Side-chain swaps in a minibinder against mycoredoxin

The target is mycoredoxin from Actinomycetes: MSTLNAPTADRPTIFTTTWCGYCKRLKSQLDRAGVAYDEINIEEVPDGAALVQKANGGNETVPTVWFADGSTLTNPSARQVQDKLA

The starting binder is: SKKYRVEVEGKDKELARRLRDLVVRVAPKGIRLAAELAGERVKERYGAAEVKVNLAMIDDHTHAFRIKAYDKKGNLLAEFFFKAKELNPHD

The two are predicted to dock like this:
Amino acid sequence: MSTLNAPTADRPTIFTTTWCGYCKRLKSQLDRAGVAYDEINIEEVPDGAALVQKANGGNETVPTVWFADGSTLTNPSARQVQDKLA
Amino acid sequence: SKKYRVEVEGKDKELARRLRDLVVRVAPKGIRLAAELAGERVKERYGAAEVKVNLAMIDDHTHAFRIKAYDKKGNLLAEFFFKAKELNPHD
Repeated sequence: MSTLNAPTADRPTIFTTTWCGYCKRLKSQLDRAGVAYDEINIEEVPDGAALVQKANGGNETVPTVWFADGSTLTNPSARQVQDKLA
Repeated sequence: SKKYRVEVEGKDKELARRLRDLVVRVAPKGIRLAAELAGERVKERYGAAEVKVNLAMIDDHTHAFRIKAYDKKGNLLAEFFFKAKELNPHD
């Protein structure tokens, strides 16, 4: 049983690390587009690391974006995130 | 085809050098493959119960990954951080 709160339809969760350049770029692009999101640092939140590992076939690849329908996108563009929220 | 310059940070300097060489050799076939193989070497070297591999891109030409190895009680046995920068990305 996961202790993470699932994202809402308008507010996906982005899994990150502090050294992830693509995570920073995705966040910047979503910020500019006015897309709300929560962020979970997988090096600080073990349940987040576990979710990402399961979604990525054993590896903790970031950025990974988690949506209200339970699905994830691995290393998506901001456009892919926005398209999925639409 | 693709060539990489690889840097590795880790307390076990001898293993770090060997892992760097492994990643240089394998990365042209795929960075994920290189990270997975490096993780297997760390697991074998330390007799670890579990190895976790975190992967990301720092920029369009630089991949990074971190390998952490744990015993069965969850204690951290080893940690390595890799940066692999693609050389001549437009060739």

Nothing here is measured in an assay; every structure and every effect on binding is a computed prediction.

Problem. What affinity change is expected when the starting binder, the running best at the outset, takes D to L at position 60 and R to M at position 66?

Solution. A predicted decrease. Binder loop residue D60 hydrogen-bonds to target Y22 and forms a salt bridge with target R25, while binder R66 lies against target W19 and pairs with target E43. Neutral replacements cannot keep those salt bridges, but the variant cannot be placed reliably, and neither swap can be singled out.

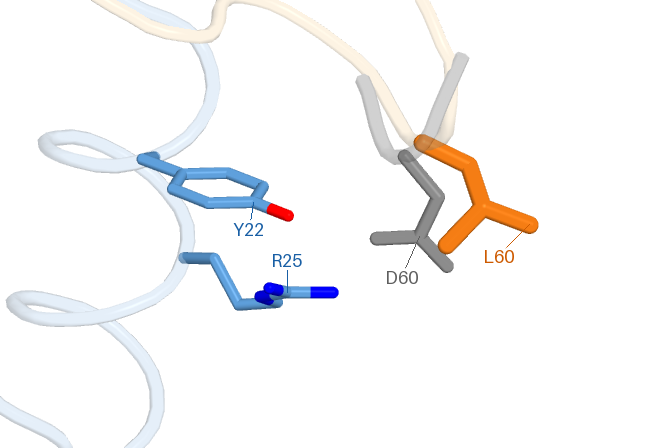
D to L at position 60, overlaid on the earlier pose near target Y22 and R25, with the old side chain gray, the new one orange and target residues blue. Only one of the repeated predictions is pictured each time, with dashes for its possible hydrogen bonds; the description keeps to bonds found in a majority of the models.

Problem. Is predicted binding preserved, improved, or reduced following E to L at position 36 and A to M at position 64?

Solution. Reduced. Leucine cannot reproduce the hydrogen bond from binder E36 to target N59, and methionine may crowd target W19, where binder A64 fits. Both explanations are inferences, since the modelled complex is uncertain.

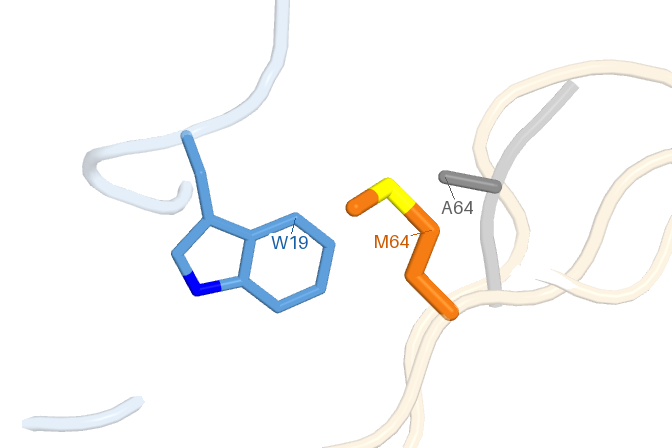
A to M at position 64, beside target W19.

Problem. Claim: R to K at position 66 gives a better predicted binder than the running best. Agree or disagree?

Solution. Agree, it is predicted to bind far better, and becomes the running best. Lysine keeps arginine's contact with target W19 and its salt bridge with target E43. Binder N54 loses its hydrogen bond to target E60, and binder E79 approaches the like-charged target E43, so the contacts leave the gain unexplained.

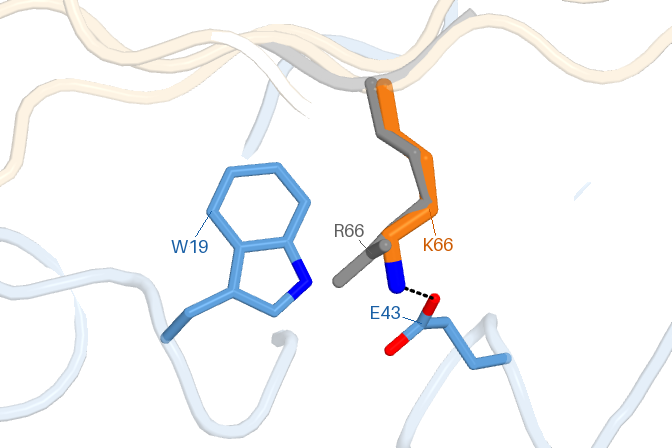
R to K at position 66, with target W19 and E43.

Problem. Report the expected binding outcome of R to E at position 32 with K to R at position 52, relative to the running best.

Solution. Likely much improved, and both swaps are carried forward. Helix position 32 gives up hydrogen bonding to the backbone of target N56 and G57, and only grazes target N59 and T61. At strand position 52, lysine scarcely reaches target E60, whereas arginine rests against it in a salt bridge. Binder N54 also regains its hydrogen bond. Either swap could be responsible.

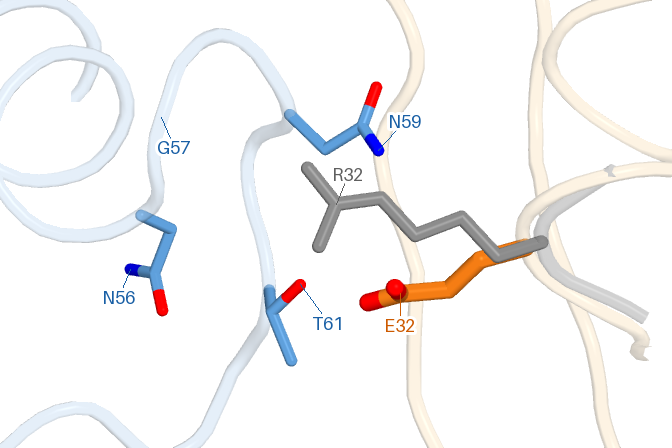
R to E at position 32, with target N56, G57, N59 and T61.

Problem. How does L to F at position 55 compare with the running best in predicted affinity?

Solution. It matches closely and is not kept. This strand residue retains its backbone hydrogen bonds to target E60 and V62 and its contact with target N59. The ring also reaches target T61, without evident benefit.

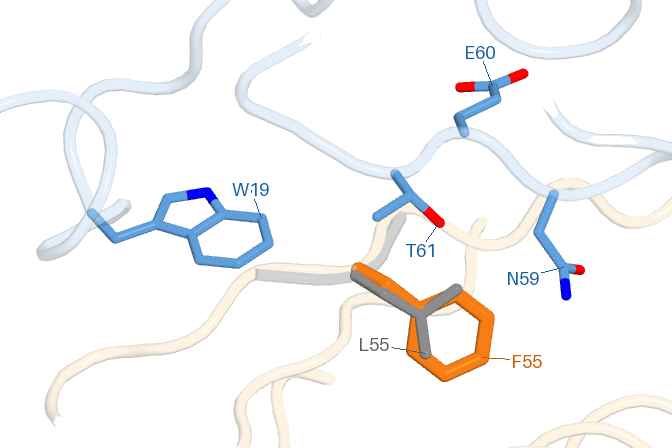
L to F at position 55, near target N59, E60 and T61.

Problem. What is the expected affinity change for A to G at position 56 with F to D at position 81?

Solution. A large predicted decrease. Binder A56 nestles against target W19 and C20, and binder F81 also meets that tryptophan. Glycine only brushes the target and aspartate makes no lasting contact, which suggests that lost nonpolar packing is costly. The salt bridge from binder K68 to target E43 disappears too.

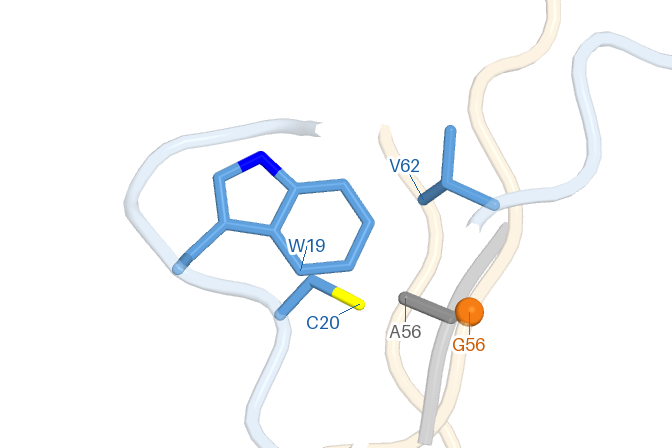
A to G at position 56, with target W19, C20 and V62.

Problem. Is modelled binding preserved, improved, or reduced following L to M at position 55?

Solution. Preserved, and the running best stands. Flexible methionine keeps leucine's contacts and adds target T61, while binder R52 loses its salt bridge to target E60. These changes may offset each other, or may matter little.

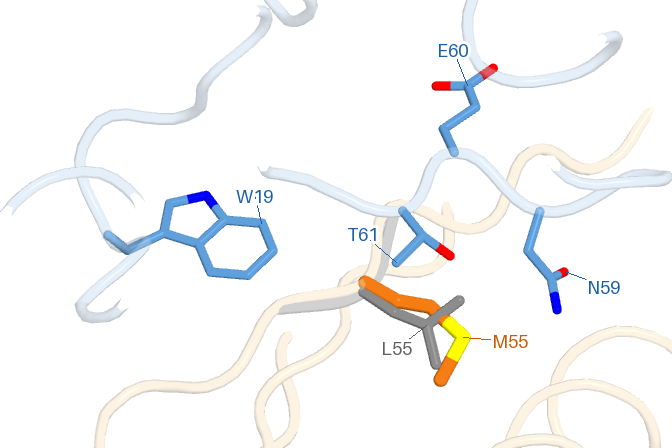
L to M at position 55, near target N59, E60 and T61.

Problem. Claim: D to W at position 60 improves on the running best. Agree or disagree?

Solution. Disagree; it is predicted to bind far worse. Aspartate's hydrogen bond to target Y22 and salt bridge with target R25 give way to glancing contacts. A bulky neutral ring appears to be a poor substitute for a small acid here.

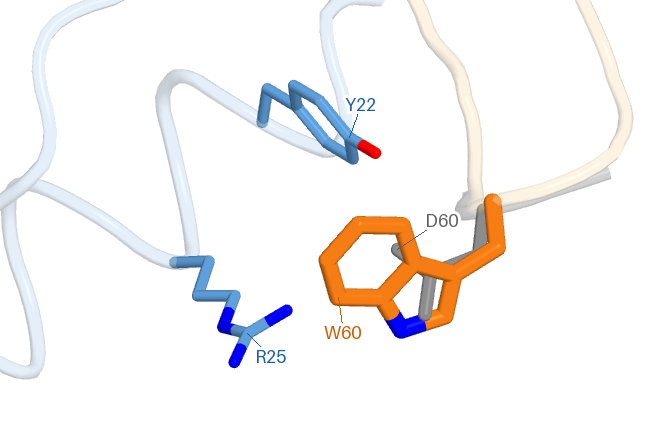
D to W at position 60, with target Y22 and R25.

Problem. Report the expected binding outcome of R to D at position 52 with I to P at position 58.

Solution. Likely greatly impaired relative to the running best, with no dependable placement on the target. Aspartate could repel target E60, arginine's former partner. Binder I58 only skims target W19, G21 and Y22, but proline lacks a backbone NH and could distort the binding strand.

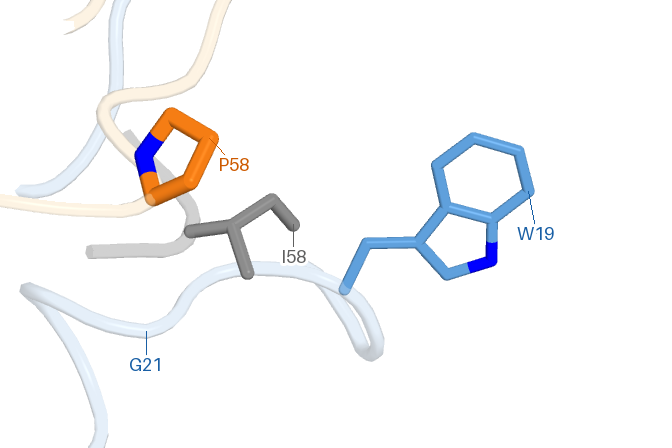
I to P at position 58, near target W19 and G21.

Problem. How does V to L at position 53 compare with the running best in computed affinity?

Solution. It comes out about level, so valine stays. The longer leucine adds contact with target N59, but backbone hydrogen bonding to target E60, which both residues supply, may be what matters here.

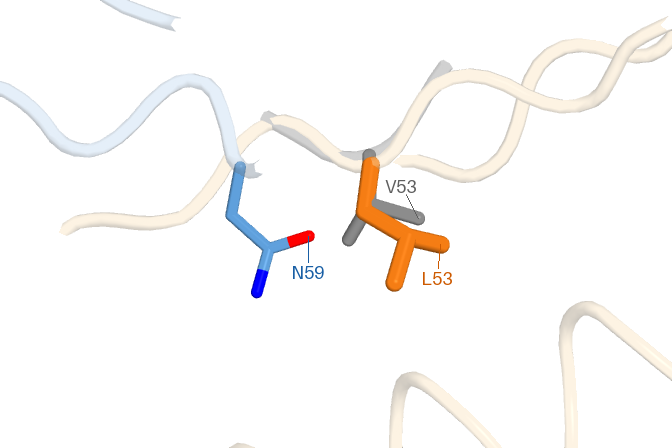
V to L at position 53, beside target N59.

Problem. What is the expected affinity change for R to H at position 52?

Solution. None to speak of, and arginine stays. Histidine still lies against target E60, with a hydrogen bond replacing the salt bridge. This suggests that a polar partner can serve without a full positive charge.

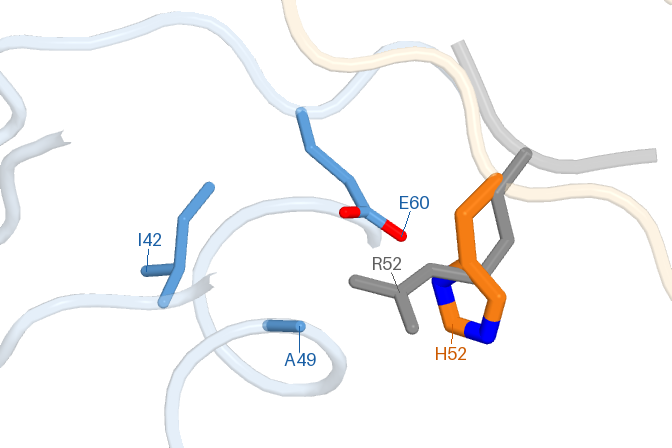
R to H at position 52, with target I42, A49 and E60.

Problem. Is predicted binding preserved, improved, or reduced following R to L at position 52 and M to E at position 57?

Solution. Sharply reduced. Leucine cannot form a salt bridge with target E60, and glutamate puts a charge where binder M57 lies against the ring of target Y22. Either could hurt, but the variant's position is too uncertain to show new contacts.

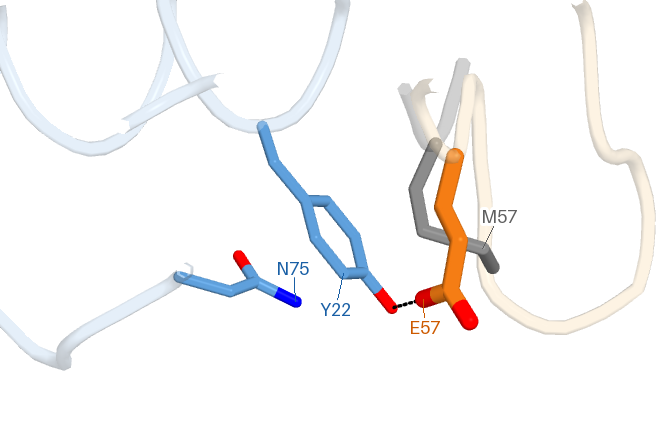
M to E at position 57, near target Y22 and N75.

Problem. Claim: F to L at position 81 improves on the running best. Agree or disagree?

Solution. Disagree; its predicted binding is far worse. Phenylalanine reaches target W19 from the binder's fourth strand, while leucine holds no steady contact. Nonpolar character alone seems insufficient without the ring's reach and shape.

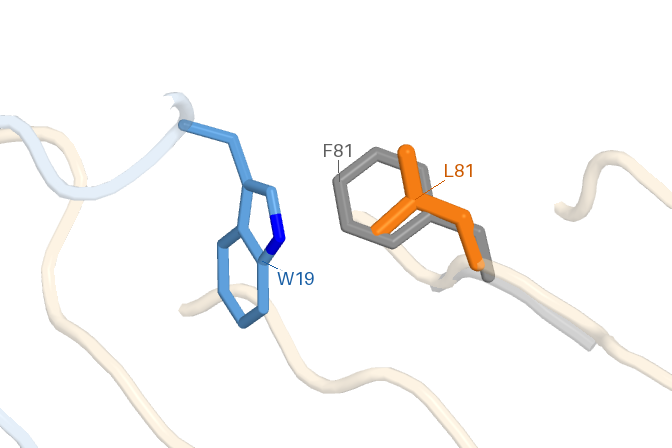
F to L at position 81, with target W19.

Problem. Report the expected binding outcome of M to F at position 57.

Solution. Likely comparable to the running best, which stands. Phenylalanine keeps contact with target Y22, adds target T61, P63 and N75, and trades backbone bonding with target G21 for V62. Meanwhile binder D60 loses its salt bridge to target R25 and binder L55 leaves target N59, possibly cancelling the gains.

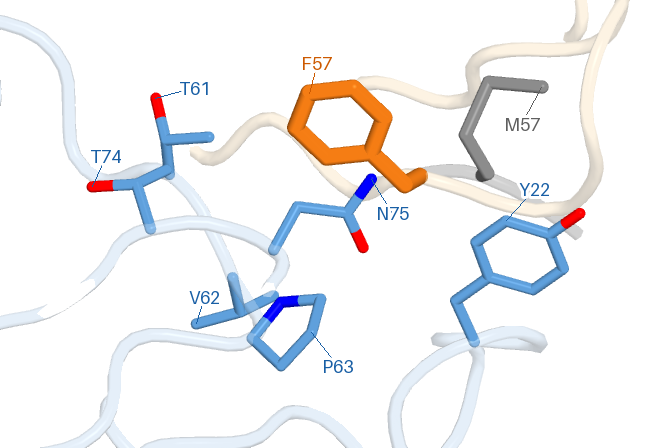
M to F at position 57, among target Y22, T61, V62, P63 and N75.

Problem. How does L to I at position 55 compare with the running best in predicted affinity?

Solution. It falls short. Contact with target N59 and backbone bonds to target E60 and V62 persist, so they do not explain the drop. Since phenylalanine and methionine are tolerated, isoleucine's branch next to the backbone may fit less well.

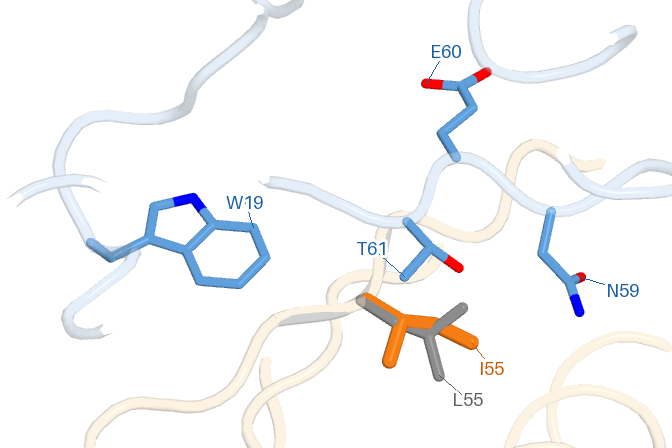
L to I at position 55, near target N59, E60 and T61.

Problem. What is the expected affinity change for N to I at position 54?

Solution. A predicted increase, making this variant the running best. Asparagine touches target W19 and hydrogen-bonds to target E60; isoleucine forgoes that bond and fits against both. Binder V53 also gains contact with target N59. A nonpolar, strand-favoring residue plausibly suits this spot beside the tryptophan.

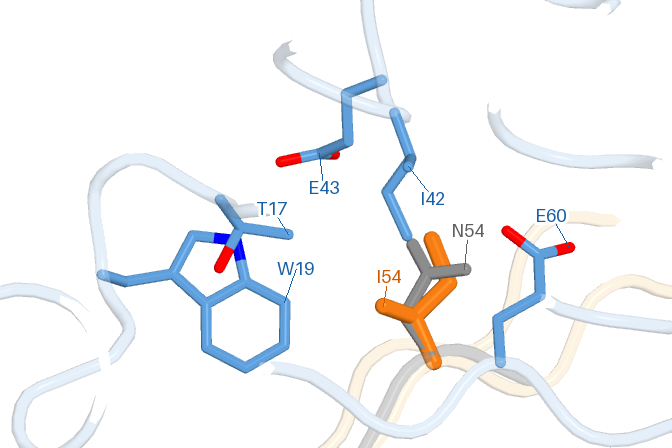
N to I at position 54, among target T17, W19, I42, E43 and E60.

Problem. Is modelled binding preserved, improved, or reduced following A to V at position 84?

Solution. Preserved, and the swap is not kept. Neither residue at this fourth-strand position consistently meets the target, which probably explains the indifference.

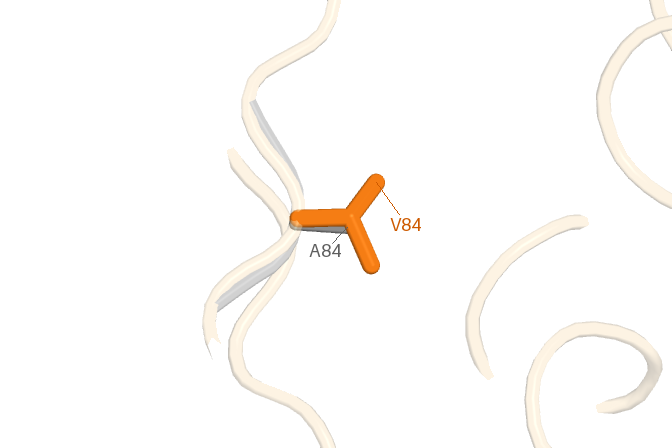
A to V at position 84, with no target residue close enough to draw.

Problem. Claim: A to L at position 56 improves on the running best. Agree or disagree?

Solution. Disagree; it is expected to bind far worse. Leucine keeps contact with target W19 and C20 and adds target V62, but binder L55 loses its packing against target N59, as does binder K66 against target E43. The extra bulk may wedge the surfaces apart.

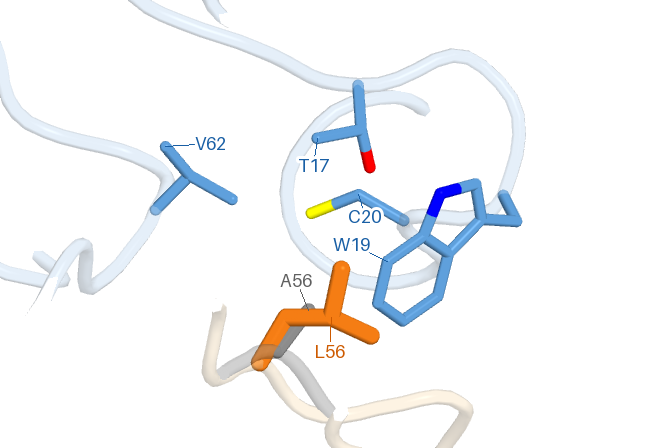
A to L at position 56, with target T17, W19, C20 and V62.

The best design overall carries R to E at position 32, K to R at position 52, N to I at position 54 and R to K at position 66. Its interface is confidently modelled, and it is predicted to bind far better than the start.

Its sequence is: SKKYRVEVEGKDKELARRLRDLVVRVAPKGIELAAELAGERVKERYGAAEVRVILAMIDDHTHAFKIKAYDKKGNLLAEFFFKAKELNPHD

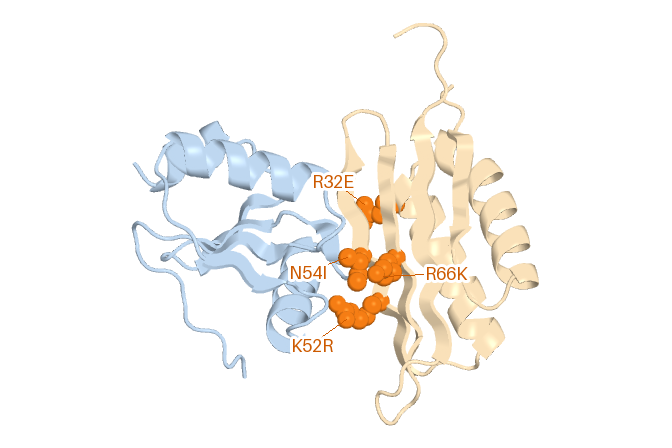
The final complex, with the target pale blue, the binder pale orange and side chains that differ from the start as orange spheres.

The predictions favor a binder strand, positions 53 to 57, whose backbone bonds to target E60, V62, G21 and Y22. Around target W19 they favor fitted nonpolar side chains: isoleucine at binder position 54, small alanine at 56 and perhaps 64, and phenylalanine at 81. Binder position 55 accepts leucine, methionine or phenylalanine, and 57 accepts either of the last two.

For polar contacts, they favor binder D60 by target Y22 and R25, lysine over arginine at binder position 66 by target E43, and arginine or histidine at binder position 52 by target E60. Binder E32 and E36 hydrogen-bond to target N59 in the final model, though neither is tested alone. The binder swaps to avoid are isoleucine at 55, leucine at 56 or 81 and tryptophan at 60, and, on the weaker evidence of paired swaps, glycine, proline or new acids along the binding strand.